# Nanobody substitutions against bacterial ribosomal protein uL10

Target, bacterial large ribosomal subunit protein uL10: MPTAEKETRVRELTEAIARSKSIVLTNFTGMNVDLVTKMRRRLREAHVEYIVEKNTLTKLALAERGVQDLHPYLEGPTGIALGADEIAGAKVLADFAKEFEKPALKAAYVGGQLYDSDGIKILAQLPPREVLLGQLIGALRSPLQGFVGVLSGSLRQLVGTVDAIAKKKQG

Starting nanobody, numbered sequentially along the chain: QVQLVESGGGLVQPRGSLRLSCAASGFWDSIFMVSWYRQAPGKEREMVSTIEFYDDSTNYSDSVKGRFTISRDNAKNTVYLHMNSLKPEDTAVYYCNALTTYGDPWGQGTQVTVSS

Predicted starting complex, target first:
């Protein structure tokens, strides 16, 4: 039974997801407004939009954008960080959580890939977007012909493979 | 679009009790968390208590734990702070704040004065 207000909230969230390059889900349990305000400011400075919404409405917006892989993580209090690049949300949130022990990082969806809380920490340590994209652009313009092994789940191995492909394209 | 109005402050004797109210107008269903803060003269604002609307989980600062209780009443769109065993150190302006879909509004505050 969606009201016009709830339909608007889903539409606005769907549009915000559409313009983002990364999605990071957080659990804001135990945060106070001073922490939330600090976190919002740091995220805004990094061009990351932070949205708090009902899980049922968020599921609708993610489904409309084809990001259903995040649905299992939409349990309990959830805030949604939507980044203009692939890394900034993860980096700001991981650094913030290290400093203040909150929020808990649930999952991320970046470049078509799902990351759990440990994966987010690894994402947060990646080089700046410009450096990483320079290394990736050559590989992404050429279809990866299944060369990325299913068994090589390590982000360090993935970054190394992407770096090698980017260097080949530059040469 | 949520607006918050605090009430229930006043002058009270030590060991007395007081109940503060934070009445919300607008979209109550968009509120995810309400917090009480206080600011004493010459001091920084500090967190007092938080209630999370998902499951009514509560949190309290160490200075008020065991003496203050936060709760909500959905029928009245109101969050309460019940303050017991009041001390002169509790004298402050008390503010409520809400985390909502549309922003994080503050109320204008209500004065609590605990006389000696």
């Amino acid at each position: 039974m969606p009201t016009a207000e709830k339909e608007t909230r889903v539409r606005e969230l769907t549009e915000a997801i559409a313009r983002s390059k990364s999605i990071v889900l957080t659990n804001f349990t135990g945060m106070n407004v001073d922490l939330v305000t600090k976190m919002r400011r740091r995220l805004r400075e990094a061009h990351v939009e932070y949205i708090v919404e009902k899980n049922t409405l968020t599921k609708l917006a993610l489904a409309e954008r084809g990001v259903q892989d995040l649905h299992p993580y939409l349990e309990g209090p959830t805030g949604i960080a939507l980044g203009a690049d692939e890394i900034a949300g993860a980096k700001v949130l991981a650094d913030f959580a290290k400093e203040f022990e909150k929020p808990a990082l649930k999952a991320a969806y970046v470049g078509g890939q799902l990351y759990d809380s440990d994966g987010i920490k690894i994402l947060a340590q990646l080089p700046p977007r410009e450096v990483l994209l320079g290394q990736l652009i050559g590989a992404l313009r050429s279809p990866l012909q299944g060369f990325v092994g299913v068994l090589s789940g390590s982000l360090r191995q993935l970054v190394g493979t992407v770096d090698a492909i980017a260097k080949k394209k530059q040469g | 679009q949520v607006q918050l109005v605090e009430s229930g402050g006043g002058l009270v004797q030590p060991r007395g009790s007081l109940r503060l109210s934070c009445a919300a107008s607008g979209f109550w269903d968009s509120i995810f968390m309400v917090s009480w803060y206080r600011q004493a003269p010459g001091k920084e604002r500090e967190m007092v208590s938080t209630i999370e609307f998902y499951d009514d989980s509560t949190n309290y600062s160490d200075s008020v734990k065991g003496r203050f209780t936060i709760s909500r009443d959905n029928a009245k769109n109101t969050v309460y702070l019940h303050m017991n065993s009041l001390k002169p150190e509790d004298t402050a302006v008390y503010y409520c704040n809400a985390l909502t879909t549309y922003g994080d509004p503050w109320g204008q505050g209500t004065q609590v004065t605990v006389s000696s």

All structures and outcomes described here were computed, and none was measured.

## p.Phe32Tyr

The p.Phe32Tyr substitution in CDR1 was predicted to bind far more weakly than the starting design, the initial reference. Tyrosine kept phenylalanine's contacts with target Phe28, Val52, Glu53 and Lys54, and added hydrogen bonds to Glu53 and the Lys54 backbone. Elsewhere, binder Met33 lost touch with target Met31. These contacts hardly explain so large a drop, though burying a hydroxyl can cost more than its bonds repay.

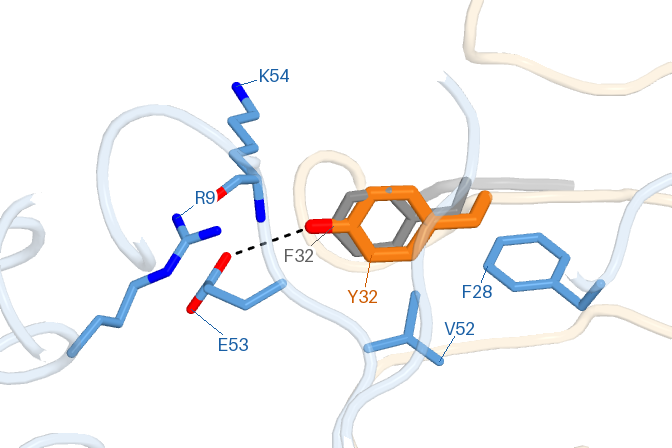
Position 32 in p.Phe32Tyr, with the old side chain gray, the new one orange, and target residues including Phe28, Val52, Glu53 and Lys54 blue. The close-ups each come from a single predicted structure, whose polar contacts are dashed; the text goes by what most predictions agree on, which may be fewer bonds.

## p.Tyr102Val

In CDR3, p.Tyr102Val made the modelled interface deteriorate sharply. Tyrosine had hydrogen-bonded to target Glu5 and rested against Arg9. Valine is short and has no hydroxyl, so it probably could replace neither interaction, but the model could not place it reliably.

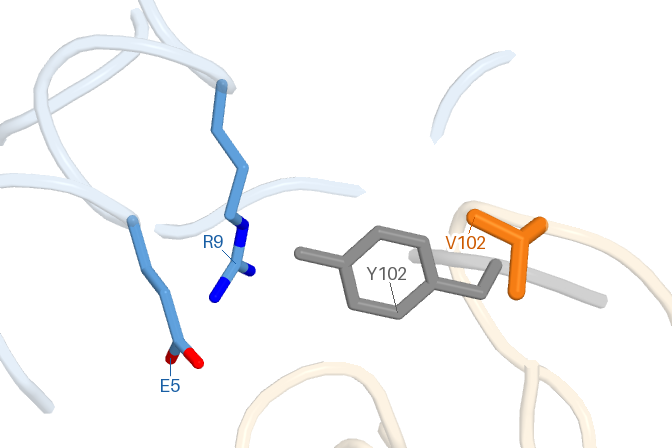
The p.Tyr102Val site with target Glu5 and Arg9.

## p.Tyr54Asn

The CDR2 mutant p.Tyr54Asn was inferior by the score. Tyrosine had lain against target Gly76 and Pro77, hydrogen-bonding to the Gly76 backbone, whereas asparagine reached only Pro77. Binder Trp106 also lost contact with target Val33. A broad ring seemed to cover this target loop better than a small amide.

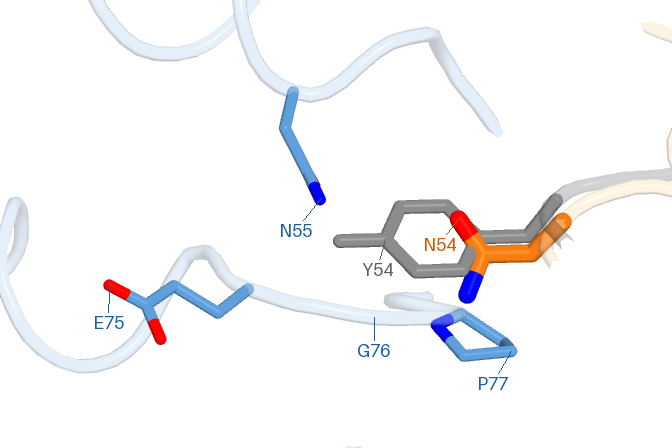
The p.Tyr54Asn site beside target Gly76 and Pro77.

## p.Thr50Ser

Trimming a methyl group from CDR2 with p.Thr50Ser was predicted to diminish binding. Neither residue touched the target consistently, so the effect was probably indirect. Binder Leu99 gained contact with target Val36, but binder Met33 and Glu52 slipped off target Met31 and Thr29, respectively, and binder Tyr37 lost its hydrogen bond to the target Val33 backbone.

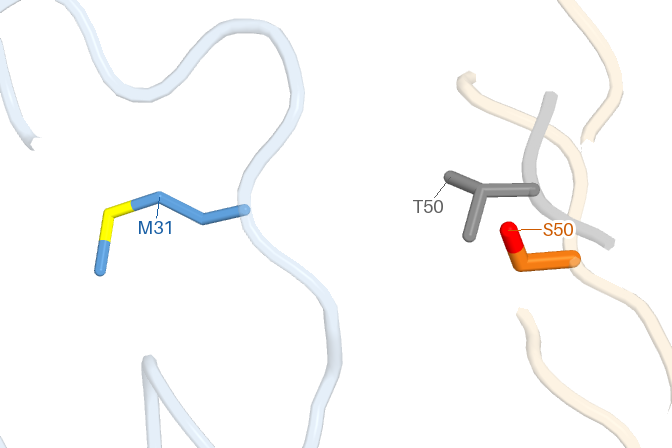
The p.Thr50Ser site with target Met31.

## p.Phe32Trp

With p.Phe32Trp, the modelled interface deteriorated. The larger ring still met target Phe28 and Val52 but gave up Glu53 and Lys54, and the salt bridge between binder Asp29 and target Lys54 disappeared. Tryptophan apparently could not settle where phenylalanine had.

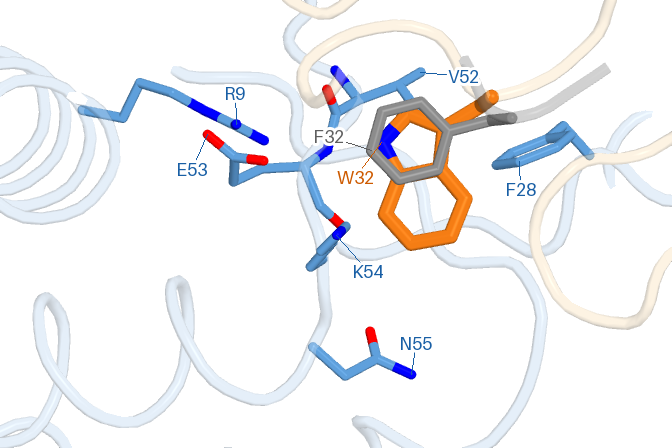
The p.Phe32Trp site among target Phe28, Val52, Glu53 and Lys54.

## p.Asp104Asn

Removing a CDR3 charge with p.Asp104Asn was predicted to boost binding, and this mutant became the reference. Aspartate's salt bridge to target Arg40 gave way to a hydrogen bond. Meanwhile, the backbones of binder Thr101 and Gly103 gained hydrogen bonds to Arg40, and Thr101 paired backbone to backbone with target Val52. The neutral amide may have freed the arginine to engage more of the loop.

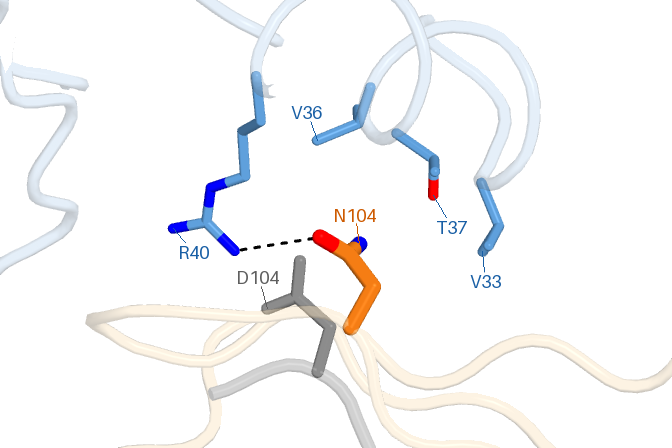
The p.Asp104Asn site with target Val33, Val36, Thr37 and Arg40.

## p.Gly103Glu

Next door, p.Gly103Glu was predicted to bind much more tightly and was carried forward in the new reference. Glutamate simply kept glycine's backbone hydrogen bond to target Arg40, so its own contacts do not explain the gain. In CDR1, Asp29 reached target Met1, Ser30 bonded to target Arg9 and Met33 met target Phe28, while framework Tyr37 and Trp106 lost packing against target Val33. Replacing a flexible glycine may have steadied CDR3.

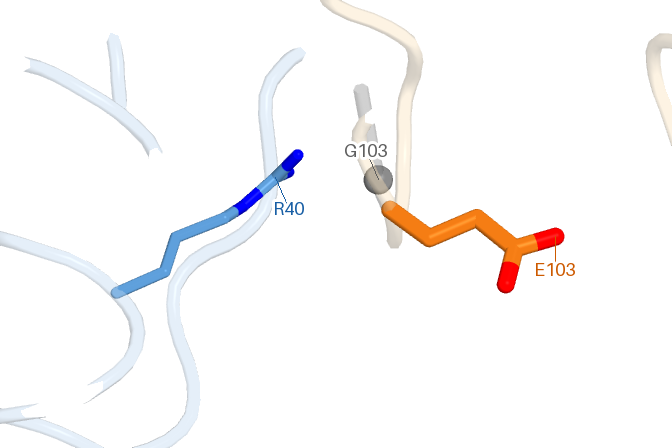
The p.Gly103Glu site beside target Arg40.

## p.Phe32Leu

The p.Phe32Leu substitution was predicted to be very harmful. In the reference, phenylalanine touched target Val52, Glu53 and Lys54, and leucine fell short of Lys54. Neighbouring binder residues suffered too: Asp29 lost its salt bridge to target Lys54, Ser30 its bond to target Arg9, and Met33 its contact with target Phe28. Hydrophobicity alone was apparently not enough here.

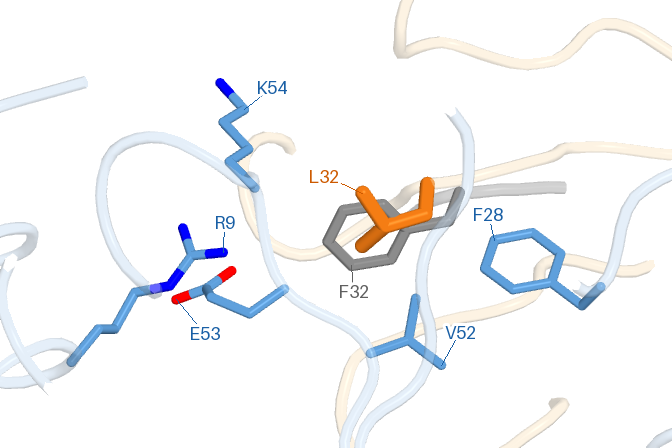
The p.Phe32Leu site with target Val52, Glu53 and Lys54.

## p.Phe27Met

Also in CDR1, p.Phe27Met was predicted to be harmless but no help, so the reference kept phenylalanine. The ring had leaned on target Glu5, while methionine only grazed Arg9. Binder Asp29 lost contact with target Met1 but also escaped the like charge of Glu5. Either the ring contributed little or these changes cancelled out.

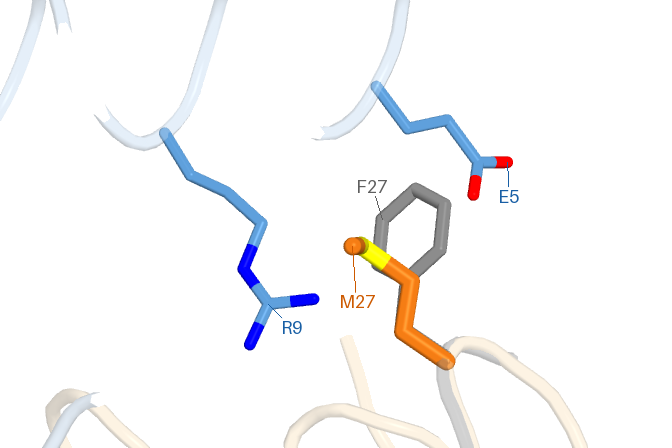
The p.Phe27Met site near target Glu5 and Arg9.

## p.Thr101Glu

The CDR3 mutant p.Thr101Glu was predicted to bind more weakly. Glutamate kept the position's backbone bonds and formed a salt bridge with target Arg9, but it lost threonine's side-chain bond to the target Val52 backbone and sat close to negatively charged target Glu53. Binder Tyr102 also lost a hydrogen bond to target Glu12. Repulsion and lost bonds plausibly outweighed the new ion pair.

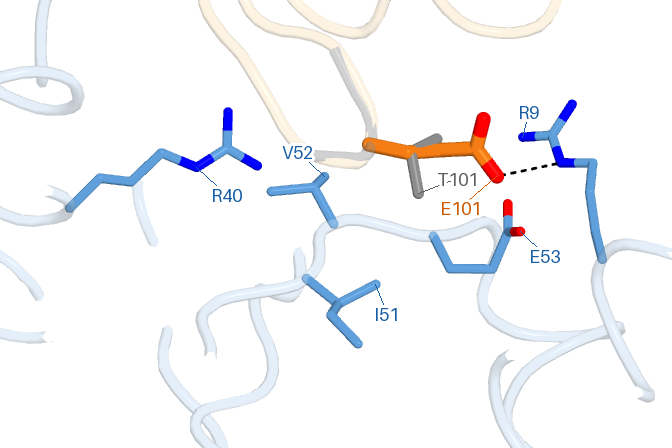
The p.Thr101Glu site with target Arg9, Arg40, Val52 and Glu53.

## p.Ser35Leu

At the end of CDR1, p.Ser35Leu was far inferior by the score. Serine had nestled against target Val33 and hydrogen-bonded to its backbone. Leucine touched Asn32 and Val33 but could not make that bond, and binder Met33 came away from target Met31 and Asn32. The spot seemed to suit a small polar group.

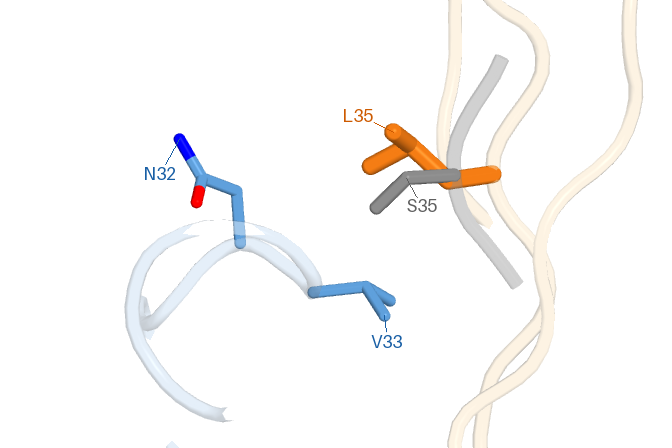
The p.Ser35Leu site against target Asn32 and Val33.

## p.Glu52Arg

Reversing a CDR2 charge with p.Glu52Arg was predicted to diminish binding greatly. Glutamate had touched target Thr29 and hydrogen-bonded to the Gly30 backbone, whereas arginine found no lasting partner. Binder Ser30 and Ser35 also lost their bonds to target Arg9 and Val33, respectively. A long, positive side chain probably fitted poorly beside this loop.

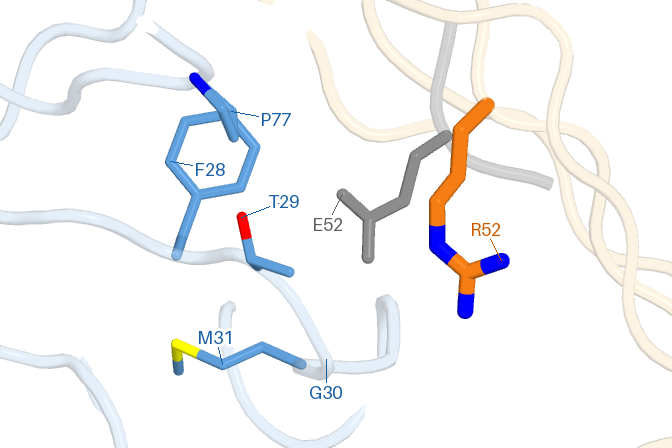
The p.Glu52Arg site near target Phe28, Thr29, Gly30 and Pro77.

## p.Phe32Ser

The modelled interface deteriorated badly with p.Phe32Ser. Serine touched only target Phe28, abandoning Val52, Glu53 and Lys54, and binder Asp29 and Ser30 lost their hydrogen bonds to target Arg9. Together with the tyrosine, tryptophan and leucine results, this suggested a site fitted closely to a plain phenyl ring.

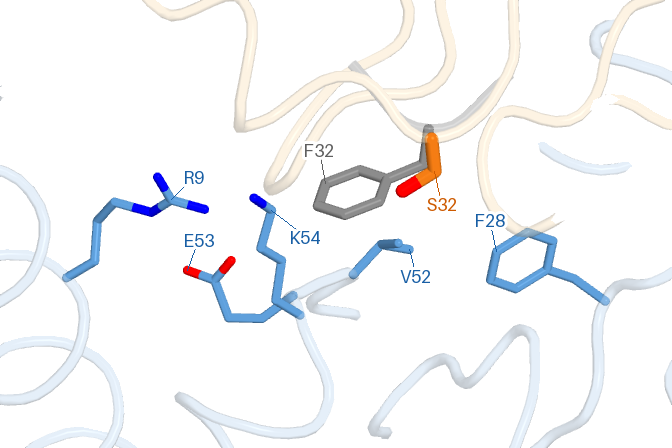
The p.Phe32Ser site with target Phe28, Val52, Glu53 and Lys54.

## p.Tyr54Asn, on a different reference

Repeated with Glu103 and Asn104 in place, p.Tyr54Asn was again predicted to be harmful. As before, asparagine kept target Pro77 but lost both the packing and the hydrogen bond at Gly76. This time, the links from binder Asp29 to target Lys54 and from binder Ser30 to target Arg9 also broke. The recurring loss at Gly76 was the likeliest common cause.

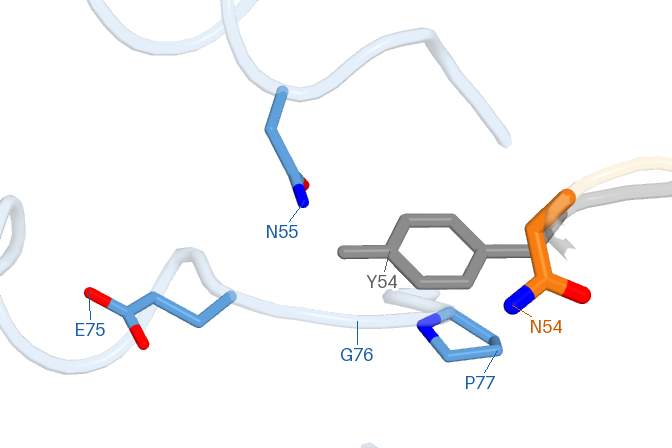
The repeated p.Tyr54Asn substitution beside target Gly76 and Pro77.

## p.Glu52Leu

With p.Glu52Leu, the modelled interface improved, and the mutant took over as the reference. Leucine gave up glutamate's contacts with target Thr29 and Gly30 and settled against Phe28 and Pro77 instead. Since arginine had fared much worse, losing the negative charge was probably not sufficient. The gain more likely came from matching a nonpolar side chain to a nonpolar patch.

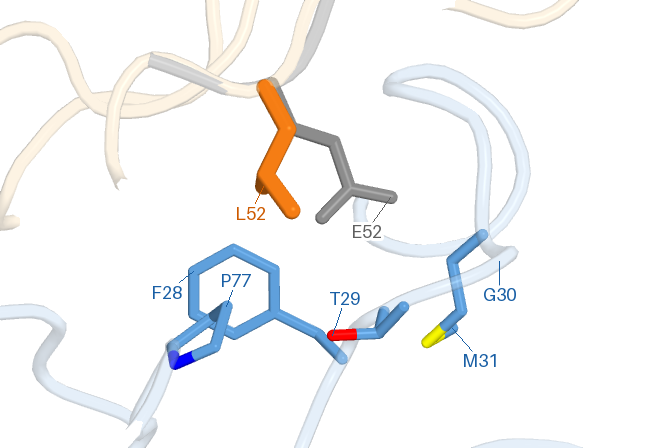
The p.Glu52Leu site with target Phe28, Thr29, Gly30 and Pro77.

## p.Asn104Tyr

The p.Asn104Tyr mutant was inferior by the score. In the reference, asparagine hydrogen-bonded to target Thr37, Arg40 and the Val33 backbone. Tyrosine spread over Val33, Val36, Thr37 and Arg40 without making any of those bonds, and binder Asp29 and Ser30 lost their bonds to target Arg9. Wider coverage apparently could not replace a well-placed amide.

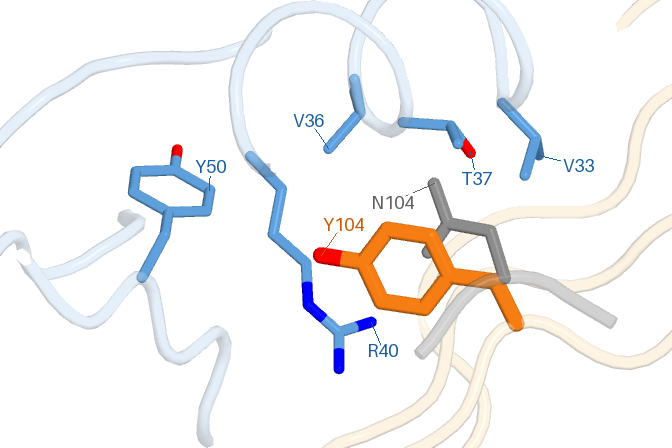
The p.Asn104Tyr site with target Val33, Val36, Thr37 and Arg40.

## The resulting design

The best design carried p.Glu52Leu + p.Gly103Glu + p.Asp104Asn. It was predicted to bind far more tightly than the starting nanobody, and its interface was modelled with confidence.

Final sequence: QVQLVESGGGLVQPRGSLRLSCAASGFWDSIFMVSWYRQAPGKEREMVSTILFYDDSTNYSDSVKGRFTISRDNAKNTVYLHMNSLKPEDTAVYYCNALTTYENPWGQGTQVTVSS

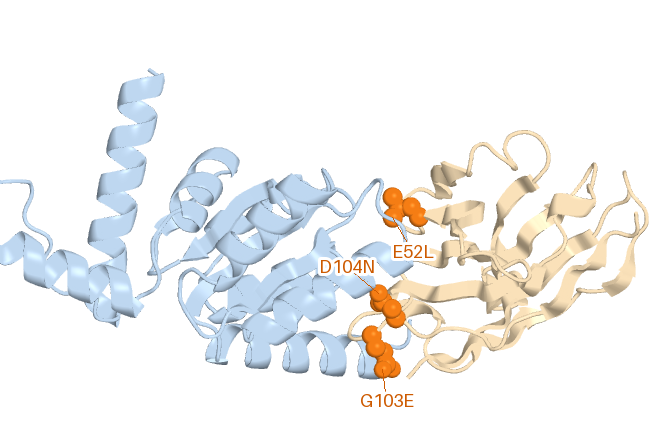
The whole final complex, with the target pale blue, the binder pale orange and the side chains that differ from the start as orange spheres.

## What uL10 wants from a binder

The predictions favor rings at several binder positions: Phe32 against target Val52, Glu53 and Lys54, Tyr54 over target Gly76 and Pro77, and Tyr102, which ended up touching target Ile51 and bonding to Glu12. Binder position 52 did best with nonpolar leucine facing target Phe28 and Pro77.

Near the target backbone, they favor small, neutral hydrogen bonders: binder Ser35 and Asn104 at target Val33, and binder Thr101 at target Val52. Target Arg40 seemed best held by the CDR3 backbone and Asn104. Binder Glu103 and Thr50 were also preferred, probably for indirect reasons, while position 27 tolerated methionine.

The predictions argue against replacing Phe32, shrinking either tyrosine, adding bulk at 35 or 104, and placing arginine at 52 or glutamate at 101. A new hydrogen bond or salt bridge did not by itself guarantee tighter predicted binding.